User: The target is a PE domain-containing protein from Actinoplanes.

Target sequence: MSGEPLHVETDRLRASRDLQTRMADLASELACGVRGAATAGDAFGKLGGDAEASYRAWVEKEATGLEELTRMLSDVAAGLEFCAEQYDGVDTYNAEEMTGLQGRLP

Starting minibinder sequence: MSEEEEELAKLILAPAKRSSRAIIEGMEKSGKASPEAIEREKKRYRRAFIRVLKKYGFDDLIKLL

Modelled complex:
Amino acid sequence: MSGEPLHVETDRLRASRDLQTRMADLASELACGVRGAATAGDAFGKLGGDAEASYRAWVEKEATGLEELTRMLSDVAAGLEFCAEQYDGVDTYNAEEMTGLQGRLP
Amino acid sequence: MSEEEEELAKLILAPAKRSSRAIIEGMEKSGKASPEAIEREKKRYRRAFIRVLKKYGFDDLIKLL
């Protein structure tokens, strides 16, 4: 038995994976919400093109940042699951490469 | 909720809170939105944030709104 089947570390890894997944989903939904708010700007469209364009560009930057967080958190979650699978034993031969960690401690 | 989870949540919420605040401030500065419309939009954003936080199991984070 590789590692420790009752070992708290596997449980902690998967709990952290679940947290990161929920955070990624939150960030993704907030990105959609930020963009949706910008399109609800009929009231802002009456202000003139320059003010609206500047506002839309700024909102797009905010939404893009949330999508980058979503991707980072999803990558962390995948890495945590990969680590947890190593502790589960022999069925890990299909384990994914950890693209964000490259198999080394930070 | 751990400090780590709370700090991460602040990082995720901040862009969305800034965006909603910018919209409300734009309505206030335009002079075209009534106080009632502005208050209605503030309530809509708060309820939307609460709904999303509850959806993903972050009820404890409502205090950050």

Model: All structures and binding effects discussed here are computed predictions, and none has been measured.

User: In the first trial, does Y45L confer improved recognition of the target?

Model: Yes, predicted recognition improves. On the binder's second helix, Y45 only grazes target A37, whereas the smaller leucine rests against V34. The binder resettles, bringing its E4 and L8 against target L19 and its I12 against L69, while giving up some other contacts. A compact hydrophobic side chain probably fits better here. This variant becomes the baseline.

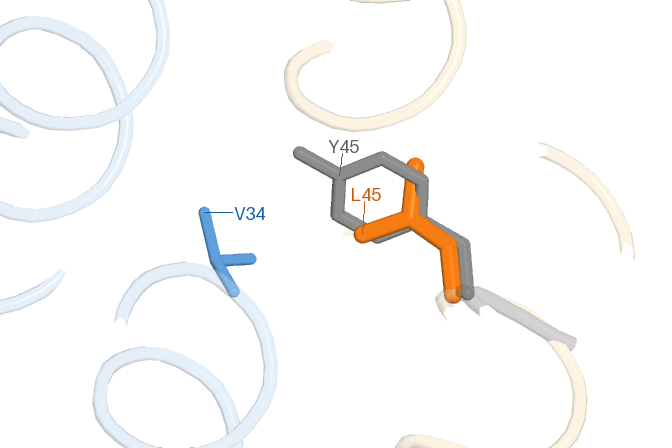
Y45L near target V34, with the old binder overlaid on the new pose, the old side chain gray, the new one orange and target residues blue. These views use one predicted model apiece and draw its polar contacts as dashes; the text goes by what most predictions agree on, which may be fewer bonds.

User: Is binding worse or better with L8M?

Model: Much worse, by prediction. L8, on the first helix, lies against target L19 and M23. Methionine keeps M23 but trades L19 for M72 and L73. The binder moves, and its E5 loses a salt bridge to target R22. The longer side chain may favor a poorer seating of the helix, so L8 stays.

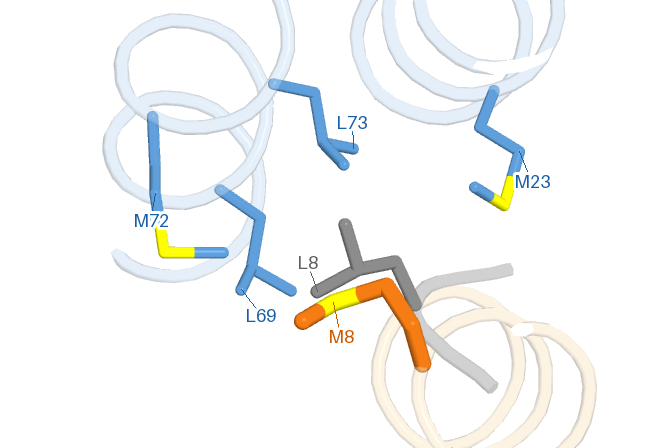
L8M, overlaid, with target M23, L69, M72 and L73.

User: Does the E5I+E41W variant retain less affinity than the baseline?

Model: Yes, it is predicted to retain far less. In the baseline, binder E5 touches target L19 and M23 and pairs with R22, while binder E41 hydrogen-bonds to target Y55. The variant cannot be placed reliably, so its contacts are unknown. Removing either acid could matter, as could tryptophan's bulk. Neither substitution is kept.

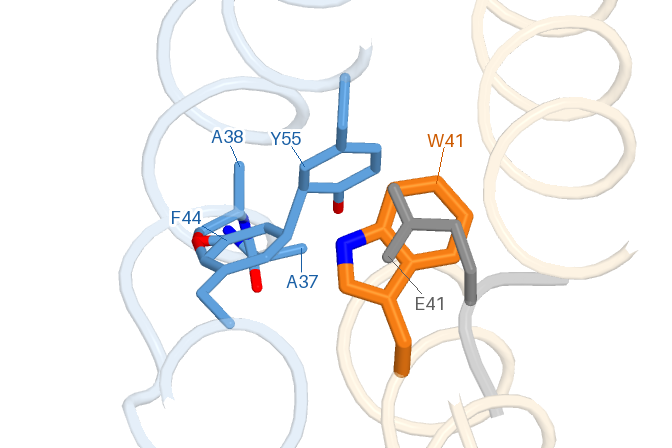
E41W with target A37, A38, F44 and Y55.

User: Does L8R+E41D impair binding?

Model: Yes, modelled binding is severely impaired. R8 hydrogen-bonds to target Q20 and touches M23 and L73, but leaves L19 as the binder moves. The shorter D41 loses the bond to target Y55 and only brushes G45 and K46. Both changes are plausible causes, and the baseline stands.

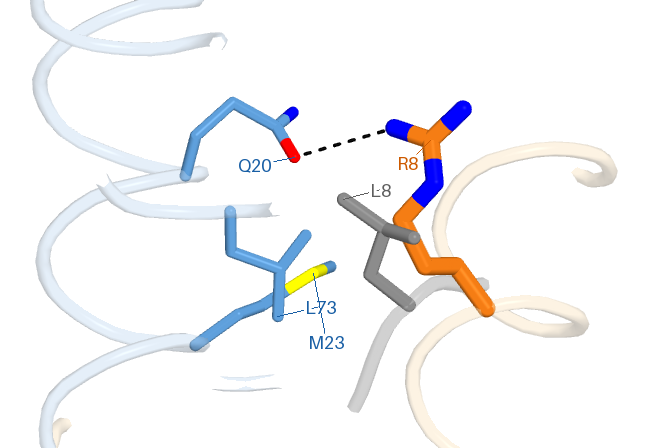
L8R, overlaid, with target Q20, M23 and L73.

User: Does I23V+E41Q disrupt the binder's association with the target?

Model: No, association is predicted to be promoted. Binder V23 meets the same target residues as isoleucine: Y55, V59 and E62. Q41 keeps the hydrogen bond to target Y55, adds one to the backbone of A37 and touches A40. Unlike a charged glutamate, an amide can donate a hydrogen bond to a backbone carbonyl. That may explain the gain, though neither substitution is tested alone. Both enter the baseline.

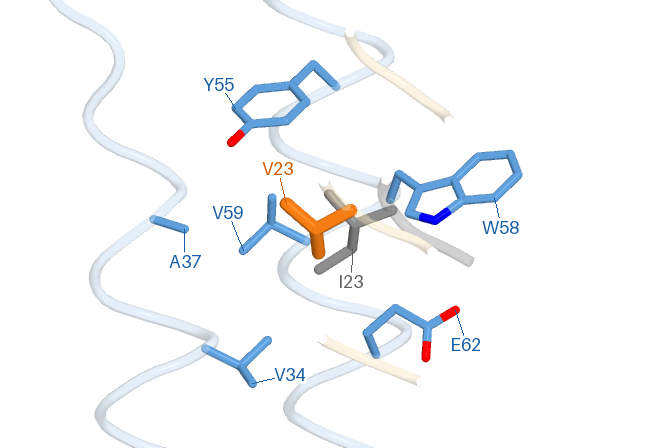
I23V with target V34, A37, Y55, W58, V59 and E62.

User: Does A16Q+R44A improve recognition?

Model: No, predicted recognition worsens sharply. Binder A16 sits against target L30 and L66. Glutamine keeps L30 and bonds to the backbone of V34, but loses L66, and the binder is displaced. Meanwhile, A44 has no lasting contact to replace arginine's hydrogen bond to the target's T39 backbone. Crowding at 16, the missing bond or both may be responsible. The pair is dropped.

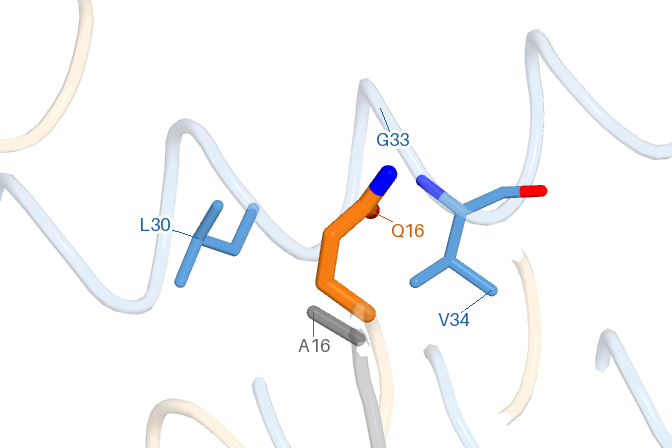
A16Q, overlaid, with target L30, G33 and V34.

User: Is binding worse or better with V23A?

Model: The prediction is far worse. Valine reaches target Y55, V59 and E62, but alanine reaches only Y55. Nearby, binder S19 loses its hydrogen bond to target E62 and its contact with L66. Since isoleucine and valine both span all three residues, this spot seems to need more bulk than a methyl group. V23 stays.

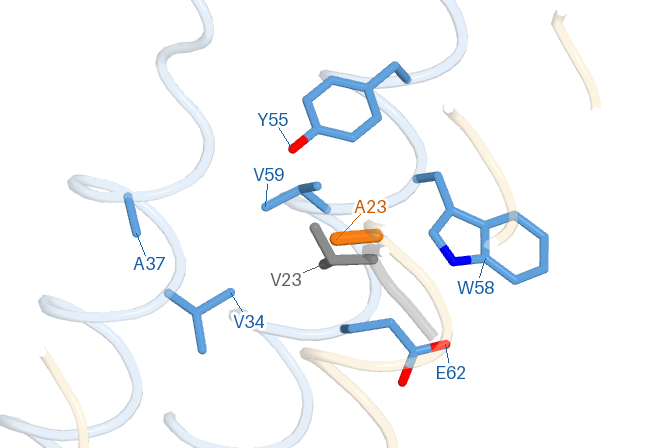
V23A with target V34, A37, Y55, W58, V59 and E62.

User: Does Q41K+Y56H retain less affinity than the baseline?

Model: Yes, much less is expected. K41 loses glutamine's hydrogen bonds to target A37 and Y55, merely skimming A37 and A40. H56 preserves tyrosine's bonds to target R22 and E29 and its contacts with D25 and L26, but no longer lies against E29. The binder also changes position. More is visibly lost at 41, but the effects cannot be separated. Neither substitution carries forward.

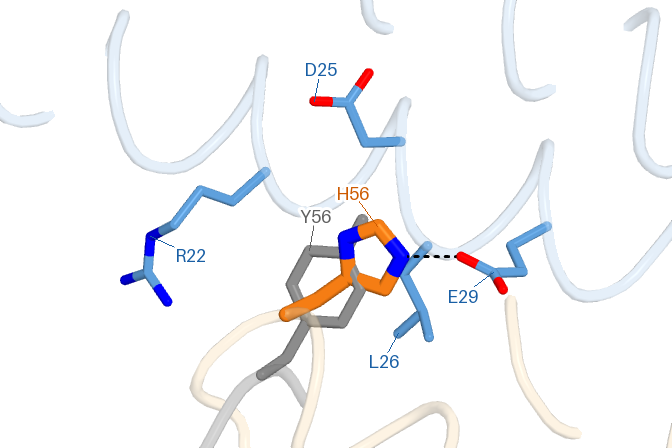
Y56H with target R22, D25, L26 and E29.

User: Does L53M impair binding?

Model: No; predicted binding is left essentially intact. On the second helix, L53 has only glancing contact with target L26, and methionine is similarly distant from L26 and L30. A conservative swap at such a marginal contact probably has little to alter. The baseline keeps L53.

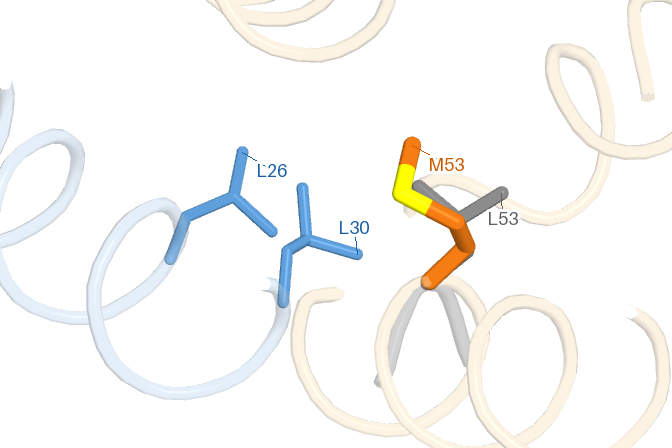
L53M with target L26 and L30.

User: Does M27I+K32R disrupt association?

Model: Yes, modelled association is weakened. Binder M27 spans target F44 and Y55, whereas the shorter, branched isoleucine touches only Y55. In the binder's loop, R32 meets target A51 just as lysine does. Binder Q41 also loses target A40. Reduced reach at 27 is the likelier explanation, though it is not isolated. The baseline is unchanged.

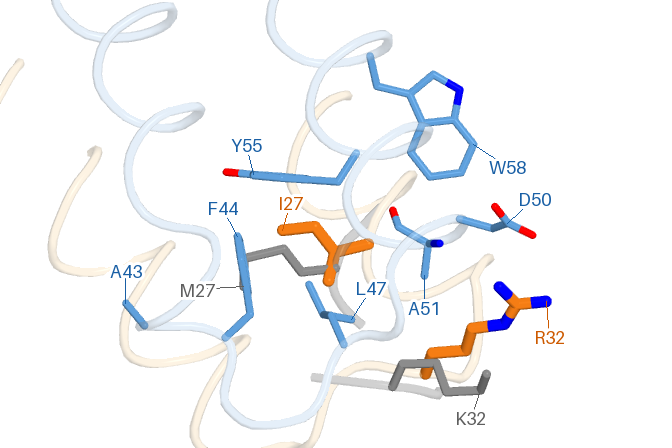
M27I+K32R with target A43, F44, L47, D50, A51, Y55 and W58.

User: Does A33S+Y56R confer improved recognition?

Model: No, it is predicted to be far poorer. Binder A33 rests on target F44, while serine makes no consistent contact. R56 forms a salt bridge with target E29 but abandons tyrosine's contacts with R22, D25 and L26, and the binder moves. The new charge pair apparently cannot offset the combined losses. Both are set aside.

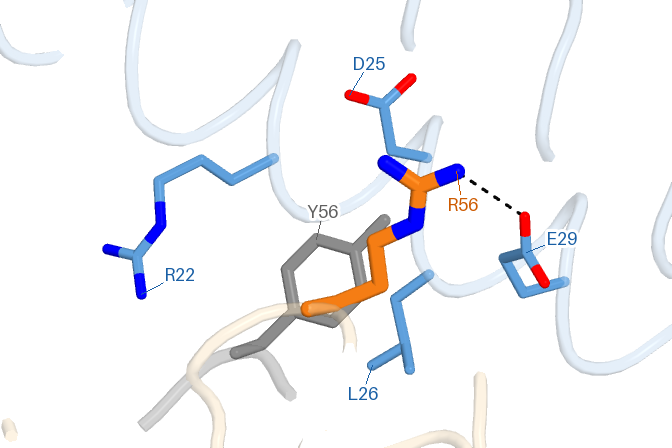
Y56R with target R22, D25, L26 and E29.

User: Is binding worse or better with A33H+V52G?

Model: Worse, according to the prediction. H33 exchanges alanine's contact with target F44 for a hydrogen bond to the A43 backbone. Binder V52 covers target E29 and L30, but glycine hardly reaches the target, and the binder sits differently. Glycine also tends to destabilize helices. Either substitution could contribute, and neither is retained.

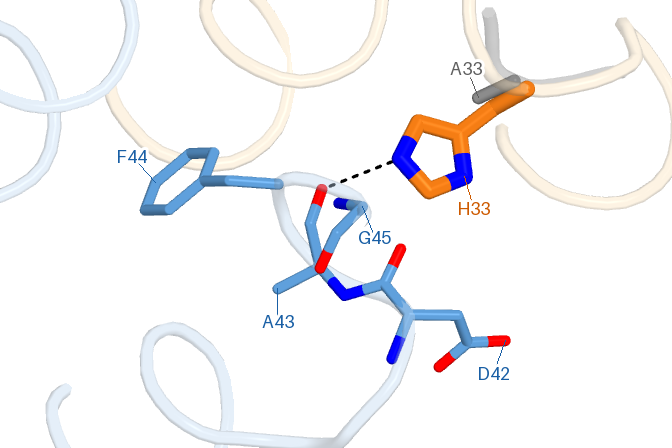
A33H, overlaid, with target D42, A43, F44 and G45.

User: Does I12V+A37P retain less affinity than the baseline?

Model: No, its predicted affinity is about the same. V12 keeps target M23, L26 and A27 but loses L69 and L73, while binder A9 picks up M23. Binder P37, near the start of the second helix where proline is often tolerated, touches target A43 as alanine does. The two lost contacts may be dispensable or compensated. The baseline stays as it is.

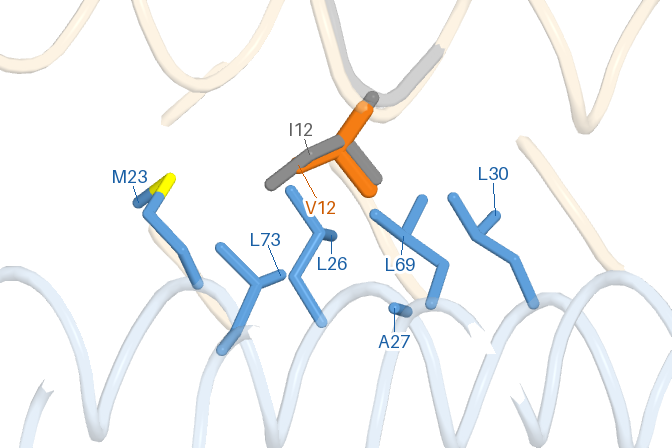
I12V with target M23, L26, A27, L30, L69 and L73.

User: Does P15R+G26F impair binding?

Model: No, it improves predicted binding. Both positions are on the first helix. P15 only brushes target L66 and L69, while arginine lies against both, presumably using its hydrocarbon stem. G26 has no persistent contact, but phenylalanine meets target S54, Y55 and W58. Replacing proline and glycine may also steady the helix. Although binder L8 loses target L19 and binder S19 loses target L66, the pair forms the new baseline.

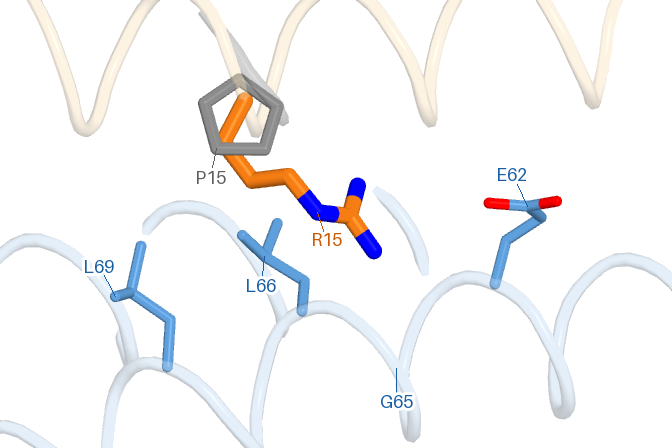
P15R with target E62, G65, L66 and L69.

User: Does R15I disrupt association?

Model: No, predicted association is largely unaffected. Isoleucine keeps target L69 and lets go of L66, which binder S19 touches again. Arginine's charge therefore seems unnecessary, consistent with a mainly nonpolar contact. R15 remains in the baseline.

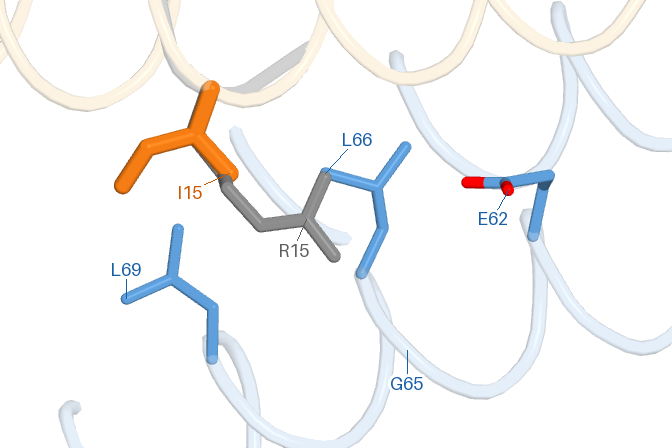
R15I with target E62, G65, L66 and L69.

User: Does F26N improve recognition?

Model: No; modelled recognition is about unchanged. Where phenylalanine leans on target S54, Y55 and W58, asparagine hydrogen-bonds to S54 and the Y55 backbone and still touches W58. Binder K32 also gains target G48, and binder L45 gains V34. Polar bonds apparently can stand in for the ring. The baseline keeps F26.

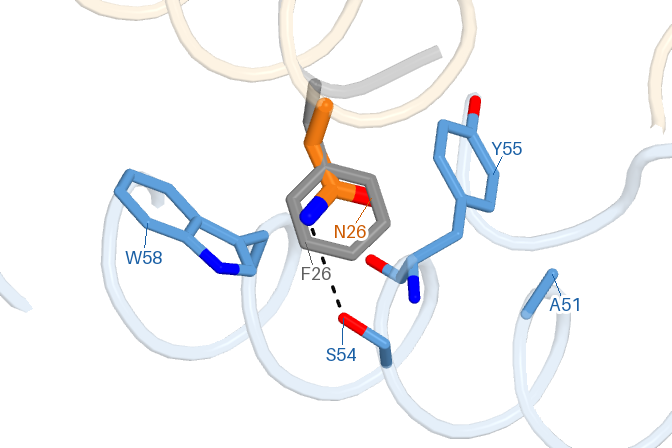
F26N with target A51, S54, Y55 and W58.

User: Which design is best overall?

Model: The one carrying P15R+I23V+G26F+E41Q+Y45L. It is predicted to bind far better than the starting design, with a confidently modelled interface.

Final sequence: MSEEEEELAKLILARAKRSSRAVIEFMEKSGKASPEAIERQKKRLRRAFIRVLKKYGFDDLIKLL

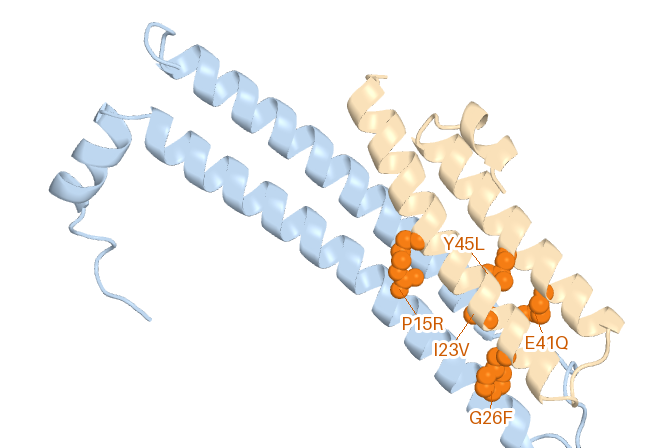
The final complex, with the target pale blue, the binder pale orange and side chains that differ from the start as orange spheres.

User: What does this target want from a binder?

Model: The predictions favor hydrophobic coverage of the target's helices, supported by well-placed polar bonds. On the binder's first helix, they favor leucine at 8 against target M23, isoleucine or valine at 12 against M23, L26 and A27, and valine at 23 against Y55, V59 and E62. Position 15 accepts arginine or isoleucine near target L69, and 26 accepts phenylalanine or asparagine near S54, Y55 and W58. On the second helix, leucine is preferred to tyrosine at 45.

Paired substitutions give less certain support for other binder residues. E5 pairs with target R22, A16 fits against L30 and L66, and M27 and A33 cover F44. Binder Q41 and R44 bond to the target backbone around A37 and T39, while V52 and Y56 cover the stretch from R22 to L30.

The clearest predicted liabilities are methionine at 8 and alanine at 23. Variants with tryptophan, aspartate or lysine at 41, or histidine or arginine at 56, also fare badly, though always alongside another substitution. The predictions argue against giving up close packing for a single new hydrogen bond or salt bridge when the binder has to move to make it.